# Fitting a helical minibinder to a Corynebacterium DUF6668 protein

How do you hold on to a surface made largely of loops, where greasy side chains, charges and exposed backbone lie side by side? That is the problem posed by our target, a DUF6668 family protein from Corynebacterium, and we bring to it a 68-residue helical minibinder. Every structure and effect here is computed, and none has been confirmed by experiment.

The target sequence: MPATFAPAFWLVAAHGGAGVTTLERFWLPAADASRTWPQEDDSTACVVVARSTKAGLEAAGQTILNDTGAANIVGLVVVADVPGKLPKDLMHKLRMLEEQLPVWRIGYLPKLRLVDEEQLASWQPGDEIDTSRKAKKLGLDERVPAQVVRVGDEIFTTVRAHRDQSATAQDS

The starting binder: SRREAIERYLERLKEYNKEKLEEYIREGPPPEEYRERARDYLEWAIELYERHGREEDAEVARELLERL

Predicted starting complex, target first:
């Protein structure tokens, strides 16, 4: 049974309602880990996902601290739950997390309430991104927002860089 | 369930690549600035499918790669 690097990276929810199912639908390189850590023989990269709330960021911190085993956590994705800027206390918590690992932020997506998850558009690396005003009016069933694509692409780049370093280190 | 998640992932990728191939045939490949990243991902996808014994799915990905 072949086992390696499928998916390109796992999504690990720090708490319920973090947004992993939505992100899995948006990002073809990703799959939901179902809140479990990969086994040691399954050296697949993981990204922790949390909401930008006090409880969410605390859960993210605990999830990252409790990773004492097989997981290779490459970063944290923080998904906004309301529009607007983060309160100062939450920004401070976010900056503390950024000292420990890469943190990617996805802003509030108001159109999510207009579509079922099964209807969401998907993206994979190499897909053209239309940043025009016209494209921004499209629903989430037709287009993955550019900010979401950018985060997915940066994560994929990070994961690929780690694989290239590992492959180079092996003498074969 | 992790096995099930991997199988779902492979099926999602397969269906997306089939649709993408129809798009490449109809409208051409993406603009040049996206082609290096597309090649990167397709080469990864080909290796993935080969490792899982999915030769037909790998062939669709190769067809996409050839059209870049």
């Amino acid at each position: 049974m072949p086992a390696t690097f499928a998916p390109a990276f796992w999504l690990v929810a720090a708490h319920g309602g973090a947004g992993v199912t939505t992100l899995e639908r948006f990002w073809l390189p990703a799959a939901d880990a179902s809140r479990t850590w990969p086994q040691e023989d399954d050296s697949t990269a993981c990204v922790v996902v949390a909401r930008s709330t006090k409880a969410g960021l605390e859960a993210a911190g605990q999830t990252i601290l409790n990773d004492t085993g097989a997981a290779n956590i490459v970063g944290l994705v923080v998904v906004a739950d309301v529009p607007g800027k983060l309160p100062k206390d939450l920004m401070h918590k976010l900056r503390m997390l950024e000292e420990q690992l890469p943190v990617w932020r996805i802003g509030y997506l108001p159109k999510l309430r207009l579509v079922d998850e099964e209807q969401l558009a998907s993206w994979q690396p190499g897909d053209e991104i239309d940043t025009s005003r016209k494209a921004k009016k499209l629903g989430l069933d037709e287009r993955v927002p550019a900010q979401v694509v950018r985060v997915g692409d940066e994560i994929f780049t990070t994961v690929r860089a780690h694989r290239d370093q590992s492959a180079t280190a092996q003498d074969s | 369930s992790r096995r099930e998640a991997i199988e779902r992932y492979l099926e999602r990728l397969k269906e997306y690549n089939k649709e993408k191939l129809e798009e490449y045939i109809r409208e051409g490949p993406p603009p040049e600035e996206y082609r290096e990243r597309a090649r990167d991902y397709l080469e990864w996808a080909i290796e993935l499918y080969e490792r899982h014994g999915r030769e037909e799915d790998a062939e669709v990905a190769r067809e996409l790669l050839e059209r870049l």

Each mutant is built on the best design so far, the incumbent, and compared with it.

## 1. R51K

We begin in the binder's second helix, where R51 rests against the target's F5. The predicted binding call for R51K is no change, so the starting design stays. Lysine reaches F5 too, probably because either long side chain can lay its hydrocarbon stem against a ring.

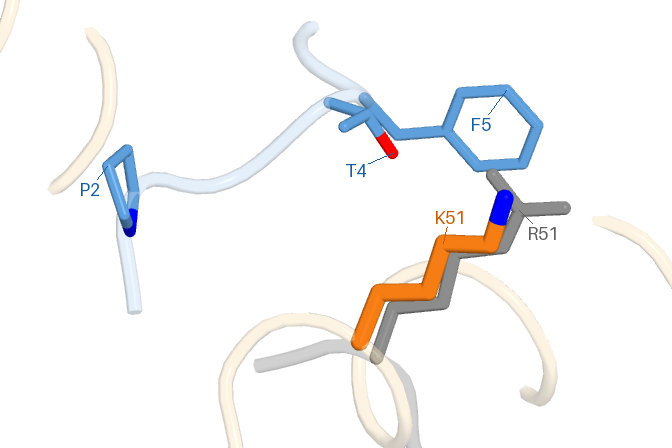
R51K beside target P2, T4 and F5, with the old side chain gray, the new one orange and target residues blue. Only one of the repeated predictions is pictured each time, with dashes for its possible hydrogen bonds; the discussion ignores those that don't recur across predictions.

## 2. Y9Q

In the first helix, binder Y9 lies against target P7 and P29 and hydrogen-bonds to the backbone of L28. We look at Y9Q, and the prediction is that it enhances binding, making this our new incumbent. Glutamine keeps the P7 contact and the L28 bond, and adds a bond to the P29 backbone. A flexible amide that both donates and accepts hydrogen bonds seems to suit exposed backbone better than a bulky ring.

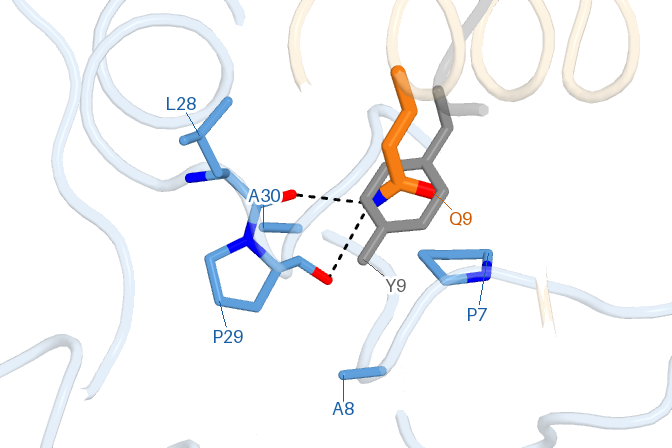
Y9Q with target P7, A8, L28, P29 and A30.

## 3. R2Y+L13H+R51H

Binder R2 touches target W10, A33 and P38 and hydrogen-bonds to T36. Binder L13 only grazes L28 and Q124, while R51 meets A3 and F5. As modelled, this mutant may well bind less tightly than the incumbent. H13 gains a bond to the target's L28 backbone and H51 stays on F5, but Y2 gives up T36 and A33. That could be the cost, though we cannot separate the changes.

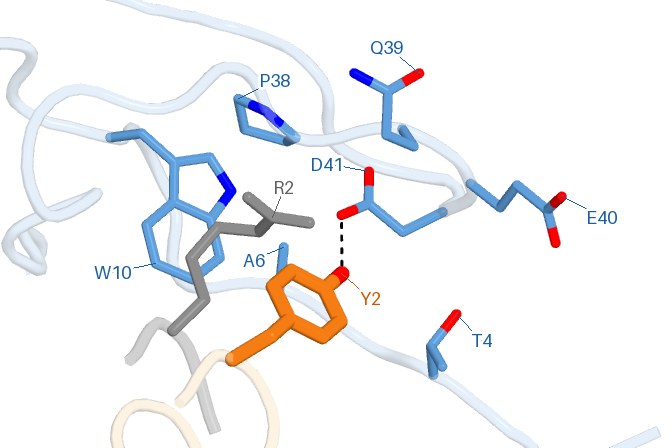
R2Y with target residues including W10 and P38.

## 4. Y34T

Binder Y34, in the second helix, lies along the target loop at G126, D127 and E128, and hydrogen-bonds to the I129 backbone. With Y34T, the binder is predicted to grip far worse. Threonine reaches only G126, and binder Y16 also loses its bond to target S122. The likely reason is reach: tyrosine covers the loop with its ring and places a hydroxyl at the far end.

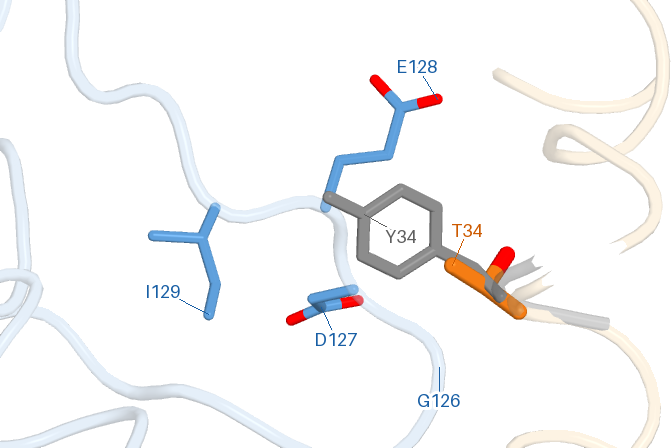
Y34T with target G126, D127, E128 and I129.

## 5. I6Y+P31Y+Y34N

Binder I6 touches target W10, P31 touches E128, and Y34 spans the loop we just met. The computed call is a large loss. Y6 adds contact with target F5 and Y31 bonds to E128 through its backbone, but N34 reaches only G126, and binder Q9 switches backbone partners. Shortening position 34 is the natural suspect, since it was enough to do harm by itself.

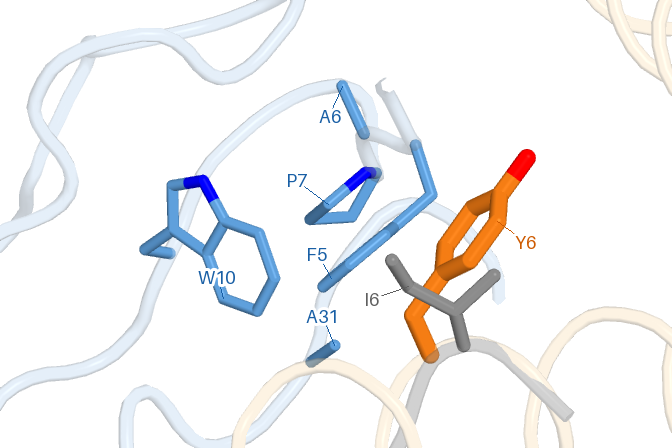
I6Y with target F5, A6, P7, W10 and A31.

## 6. S1D

The binder's first residue, S1, makes a backbone hydrogen bond to target S34. We try S1D, and the prediction is that it does essentially nothing to binding, so the incumbent stays. Aspartate merely brushes S34. A bond at a chain end, which often frays, is probably worth little.

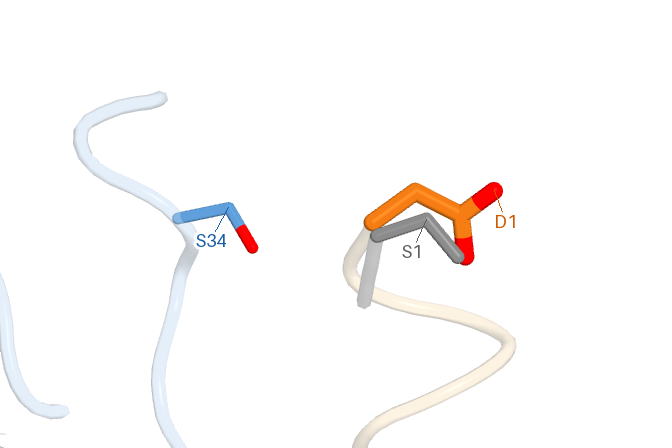
S1D beside target S34.

## 7. K20N+R51F+H52I

Binder K20 forms a salt bridge with target D127. Binder R51 meets A3 and F5, which H52 only skims. The prediction is that this mutant may well bind far less tightly than the incumbent. F51 and I52 both lie against target F5, but the short, neutral N20 hardly reaches D127. Losing the charge pair plausibly contributes, though the other changes may share the blame.

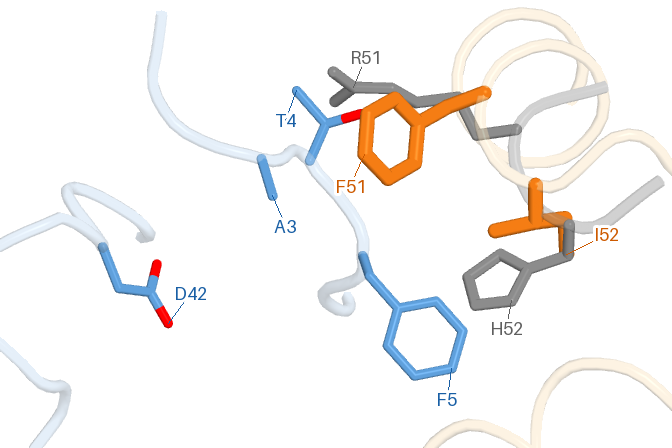
R51F and H52I with target A3, T4, F5 and D42.

## 8. L13V+Y16R+L48K

Binder Y16 touches target L28 and Q124 and hydrogen-bonds to D127 and the S122 backbone. Binder L13 is at the fringe of L28 and Q124, and L48 at the fringe of F5 and A6. With these changes, the modelled grip is far worse. No reliable bound arrangement emerges, so we have no new contacts to read. A charge at 48, beside nonpolar target residues, is one possible cause.

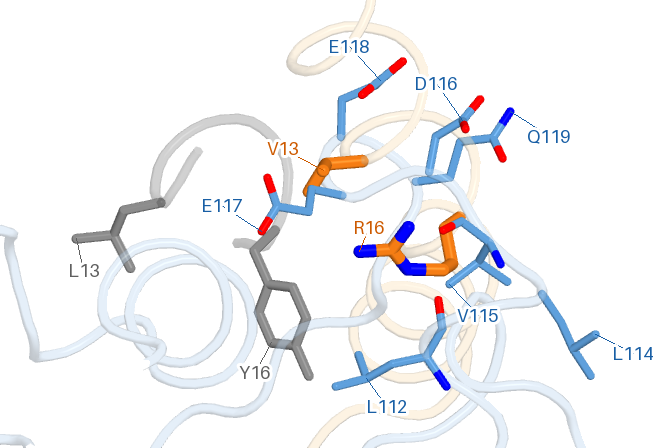
Y16R and L13V laid onto the incumbent's pose, with target residues including L112, D116 and E118.

## 9. R12Q

Binder R12 lies against target R25 and L28 and hydrogen-bonds to S122 and the backbones of E24 and R25, though it sits close to R25's positive charge. The predicted call for R12Q is a loss. Glutamine removes the like charge, but makes none of those bonds and scarcely meets R25 or L28. Arginine's length and hydrogen-bond donors apparently outweigh any repulsion.

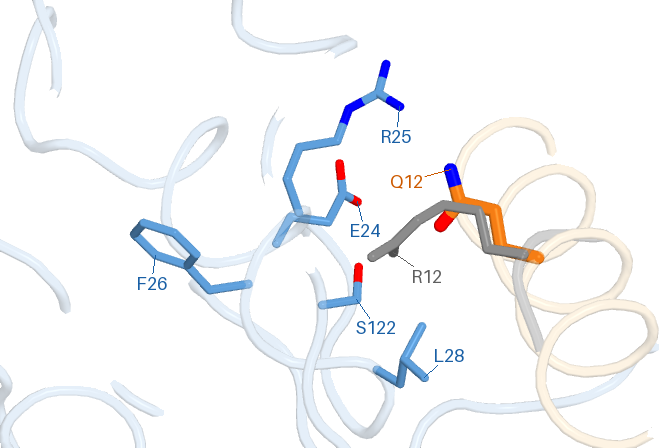
R12Q with target E24, R25, F26, L28 and S122.

## 10. A5L+P30A+R37Y

Binder A5 is at the edge of target W10, and P30 at the edge of G126. Binder R37 touches P125 and F156, forms a salt bridge with D153 and hydrogen-bonds to T157. Here the prediction is sharply reduced binding. L5 gains contact with target W10 and A33, and A30 stays peripheral, while Y37 makes little contact at all. A rigid ring may fit that spot poorly, but we have not tested it alone.

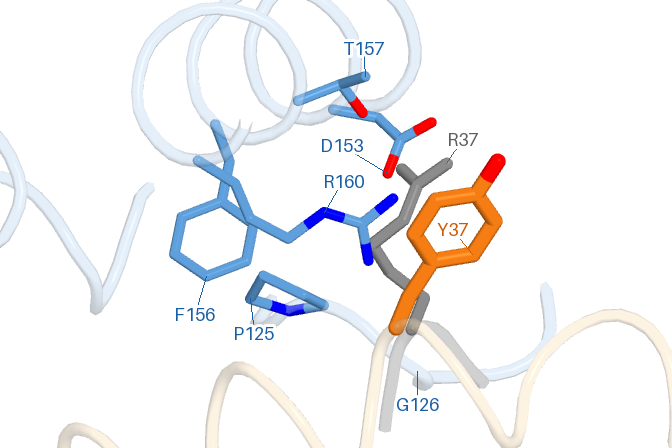
R37Y with target P125, G126, D153, F156, T157 and R160.

## 11. I6V+Y16K+W44F

Binder I6 touches target W10, Y16 bonds to S122 and D127, and W44 covers F5, P7 and A8. By prediction, this mutant may well bind more tightly, and it becomes the incumbent.

V6 meets target F5, P7 and W10, and F44 keeps P7 and A8. K16 retains the S122 backbone bond and now forms a salt bridge with D127. Binder Q9 also shifts, bonding to the backbones of target E24 and W27. Snugger packing and the new charge pair could both help. Notice that positive charge at 16 is acceptable here, so it is unlikely to explain mutant 8 alone.

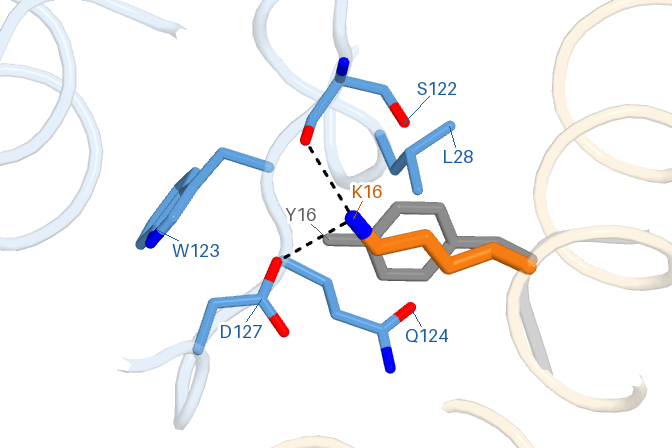
Y16K with target L28, S122, W123, Q124 and D127.

## 12. R8Q

Binder R8 forms a salt bridge with target E24. With R8Q, the predicted grip is about the same, and we keep arginine. Glutamine finds no lasting partner on the target, so the bridge seems dispensable, perhaps because water competes well for those charges.

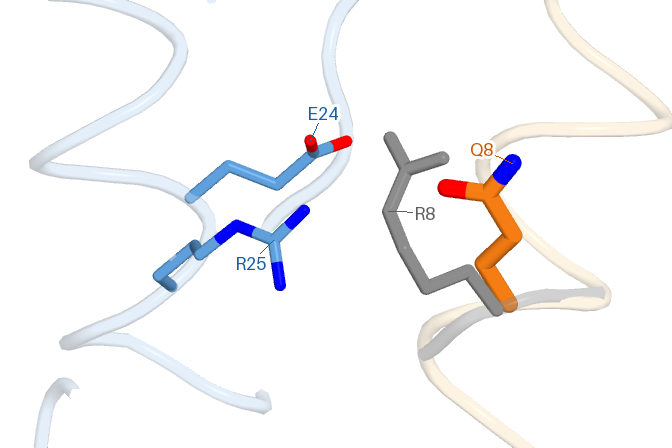
R8Q with target E24 and R25.

## 13. N17L+P31H+R37M

Binder N17 hydrogen-bonds to target Q124, and P31 touches E128. Binder R37 has its polar links to D153 and T157, alongside P125 and F156. The computed call is a gain, and all three changes go forward.

L17 only brushes target Q124, while H31 bonds to E128 through both backbone and side chain. M37 gives up the polar links but nestles against P125, F156 and R160. Position 37 may need a flexible, greasy chain more than a charge, which would also fit the tyrosine result. Still, the credit belongs to the set.

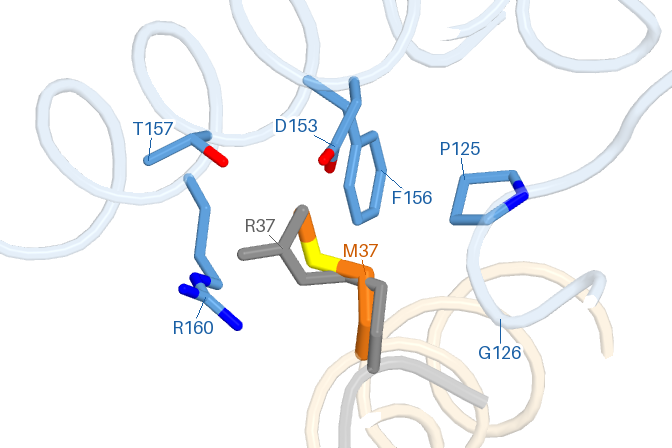
R37M with target P125, G126, D153, F156, T157 and R160.

## 14. A5V+Q9R+K20A

Binder A5 makes only glancing contacts, Q9 bonds to the backbones of target E24, W27 and A30, and K20 pairs with D127. We look at this combination, and binding is predicted to fall steeply. V5 remains marginal. R9 bonds to the target backbone at L28 and A30 but lets go of E24 and W27, and A20 cannot reach D127. Either the rearranged bonds or the missing salt bridge could be responsible.

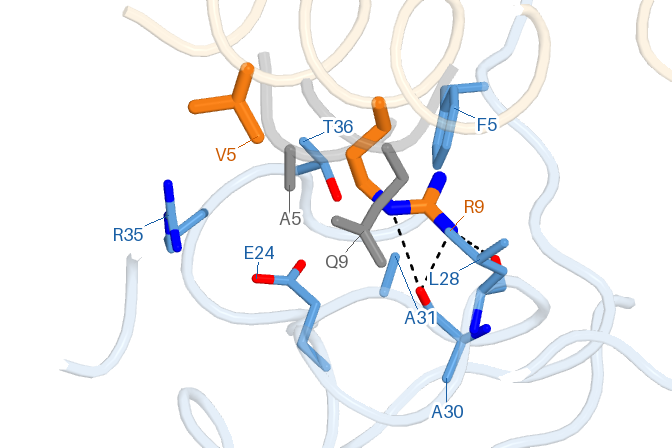
Q9R and A5V with target residues including F5, E24, L28 and A30.

## 15. L17Q+F44H+L48R

Binder L17 is just within reach of target Q124, F44 lies on P7 and A8, and L48 on F5. This mutant may well bind far less tightly, the prediction says. Again we get no trustworthy complex, so contacts cannot explain the result. Polar groups facing a nonpolar patch are a reasonable guess, and mutant 8 also put a positive charge at 48.

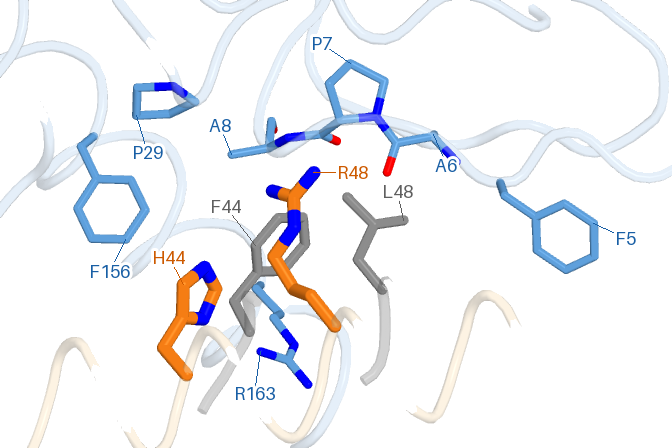
F44H and L48R laid onto the incumbent's pose, with target residues including F5, P7, A8 and P29.

## 16. K20Y

Binder K20 rests against target Q124 and forms its salt bridge with D127. With K20Y, the binder is expected to grip worse. Tyrosine touches both residues and even hydrogen-bonds to D127, but the charge pair is gone, and binder K16 slips off target L28. A neutral bond seems a poor substitute here, consistent with asparagine and alanine both appearing in losing mutants.

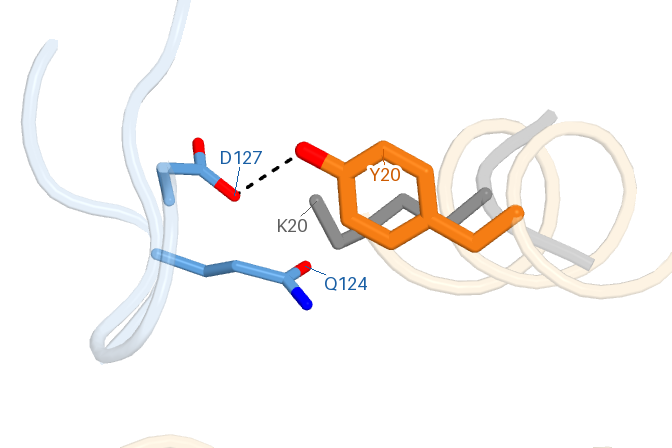
K20Y with target Q124 and D127.

## What this target asks of a binder

The best design is mutant 13, which carries I6V+Y9Q+Y16K+N17L+P31H+R37M+W44F. Its modelled interface is confident, and it is predicted to bind far better than the start.

The final binder: SRREAVERQLERLKEKLKEKLEEYIREGPPHEEYREMARDYLEFAIELYERHGREEDAEVARELLERL

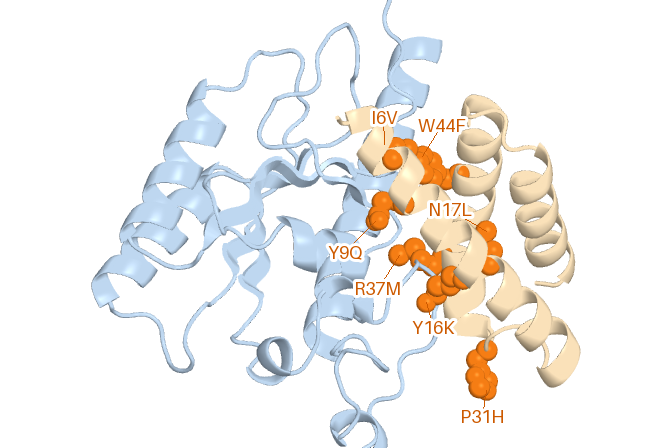
The whole final complex, with the target pale blue, the binder pale orange and side chains that differ from the start as orange spheres.

The clearest lessons come from single changes. The predictions favor tyrosine at binder position 34, spanning the target's G126 to I129 loop, and lysine at 20, facing D127. They favor glutamine at 9 and arginine at 12 to bond with exposed target backbone from E24 to A30.

With less certainty, since these changes came in groups, they favor binder K16 at target D127, H31 at E128, and a flexible M37 against P125 and F156. They also favor nonpolar side chains at binder positions 6, 44 and 48, covering target F5, P7, A8 and W10. Binder Y41 sits between target P29 and F156 but was never varied, while positions 1, 8 and 51 each tolerate a single change.

What the predictions advise against is shortening binder residue 34 or 12, neutralizing 20 and, more tentatively, putting a ring at 37 or a positive charge at 48.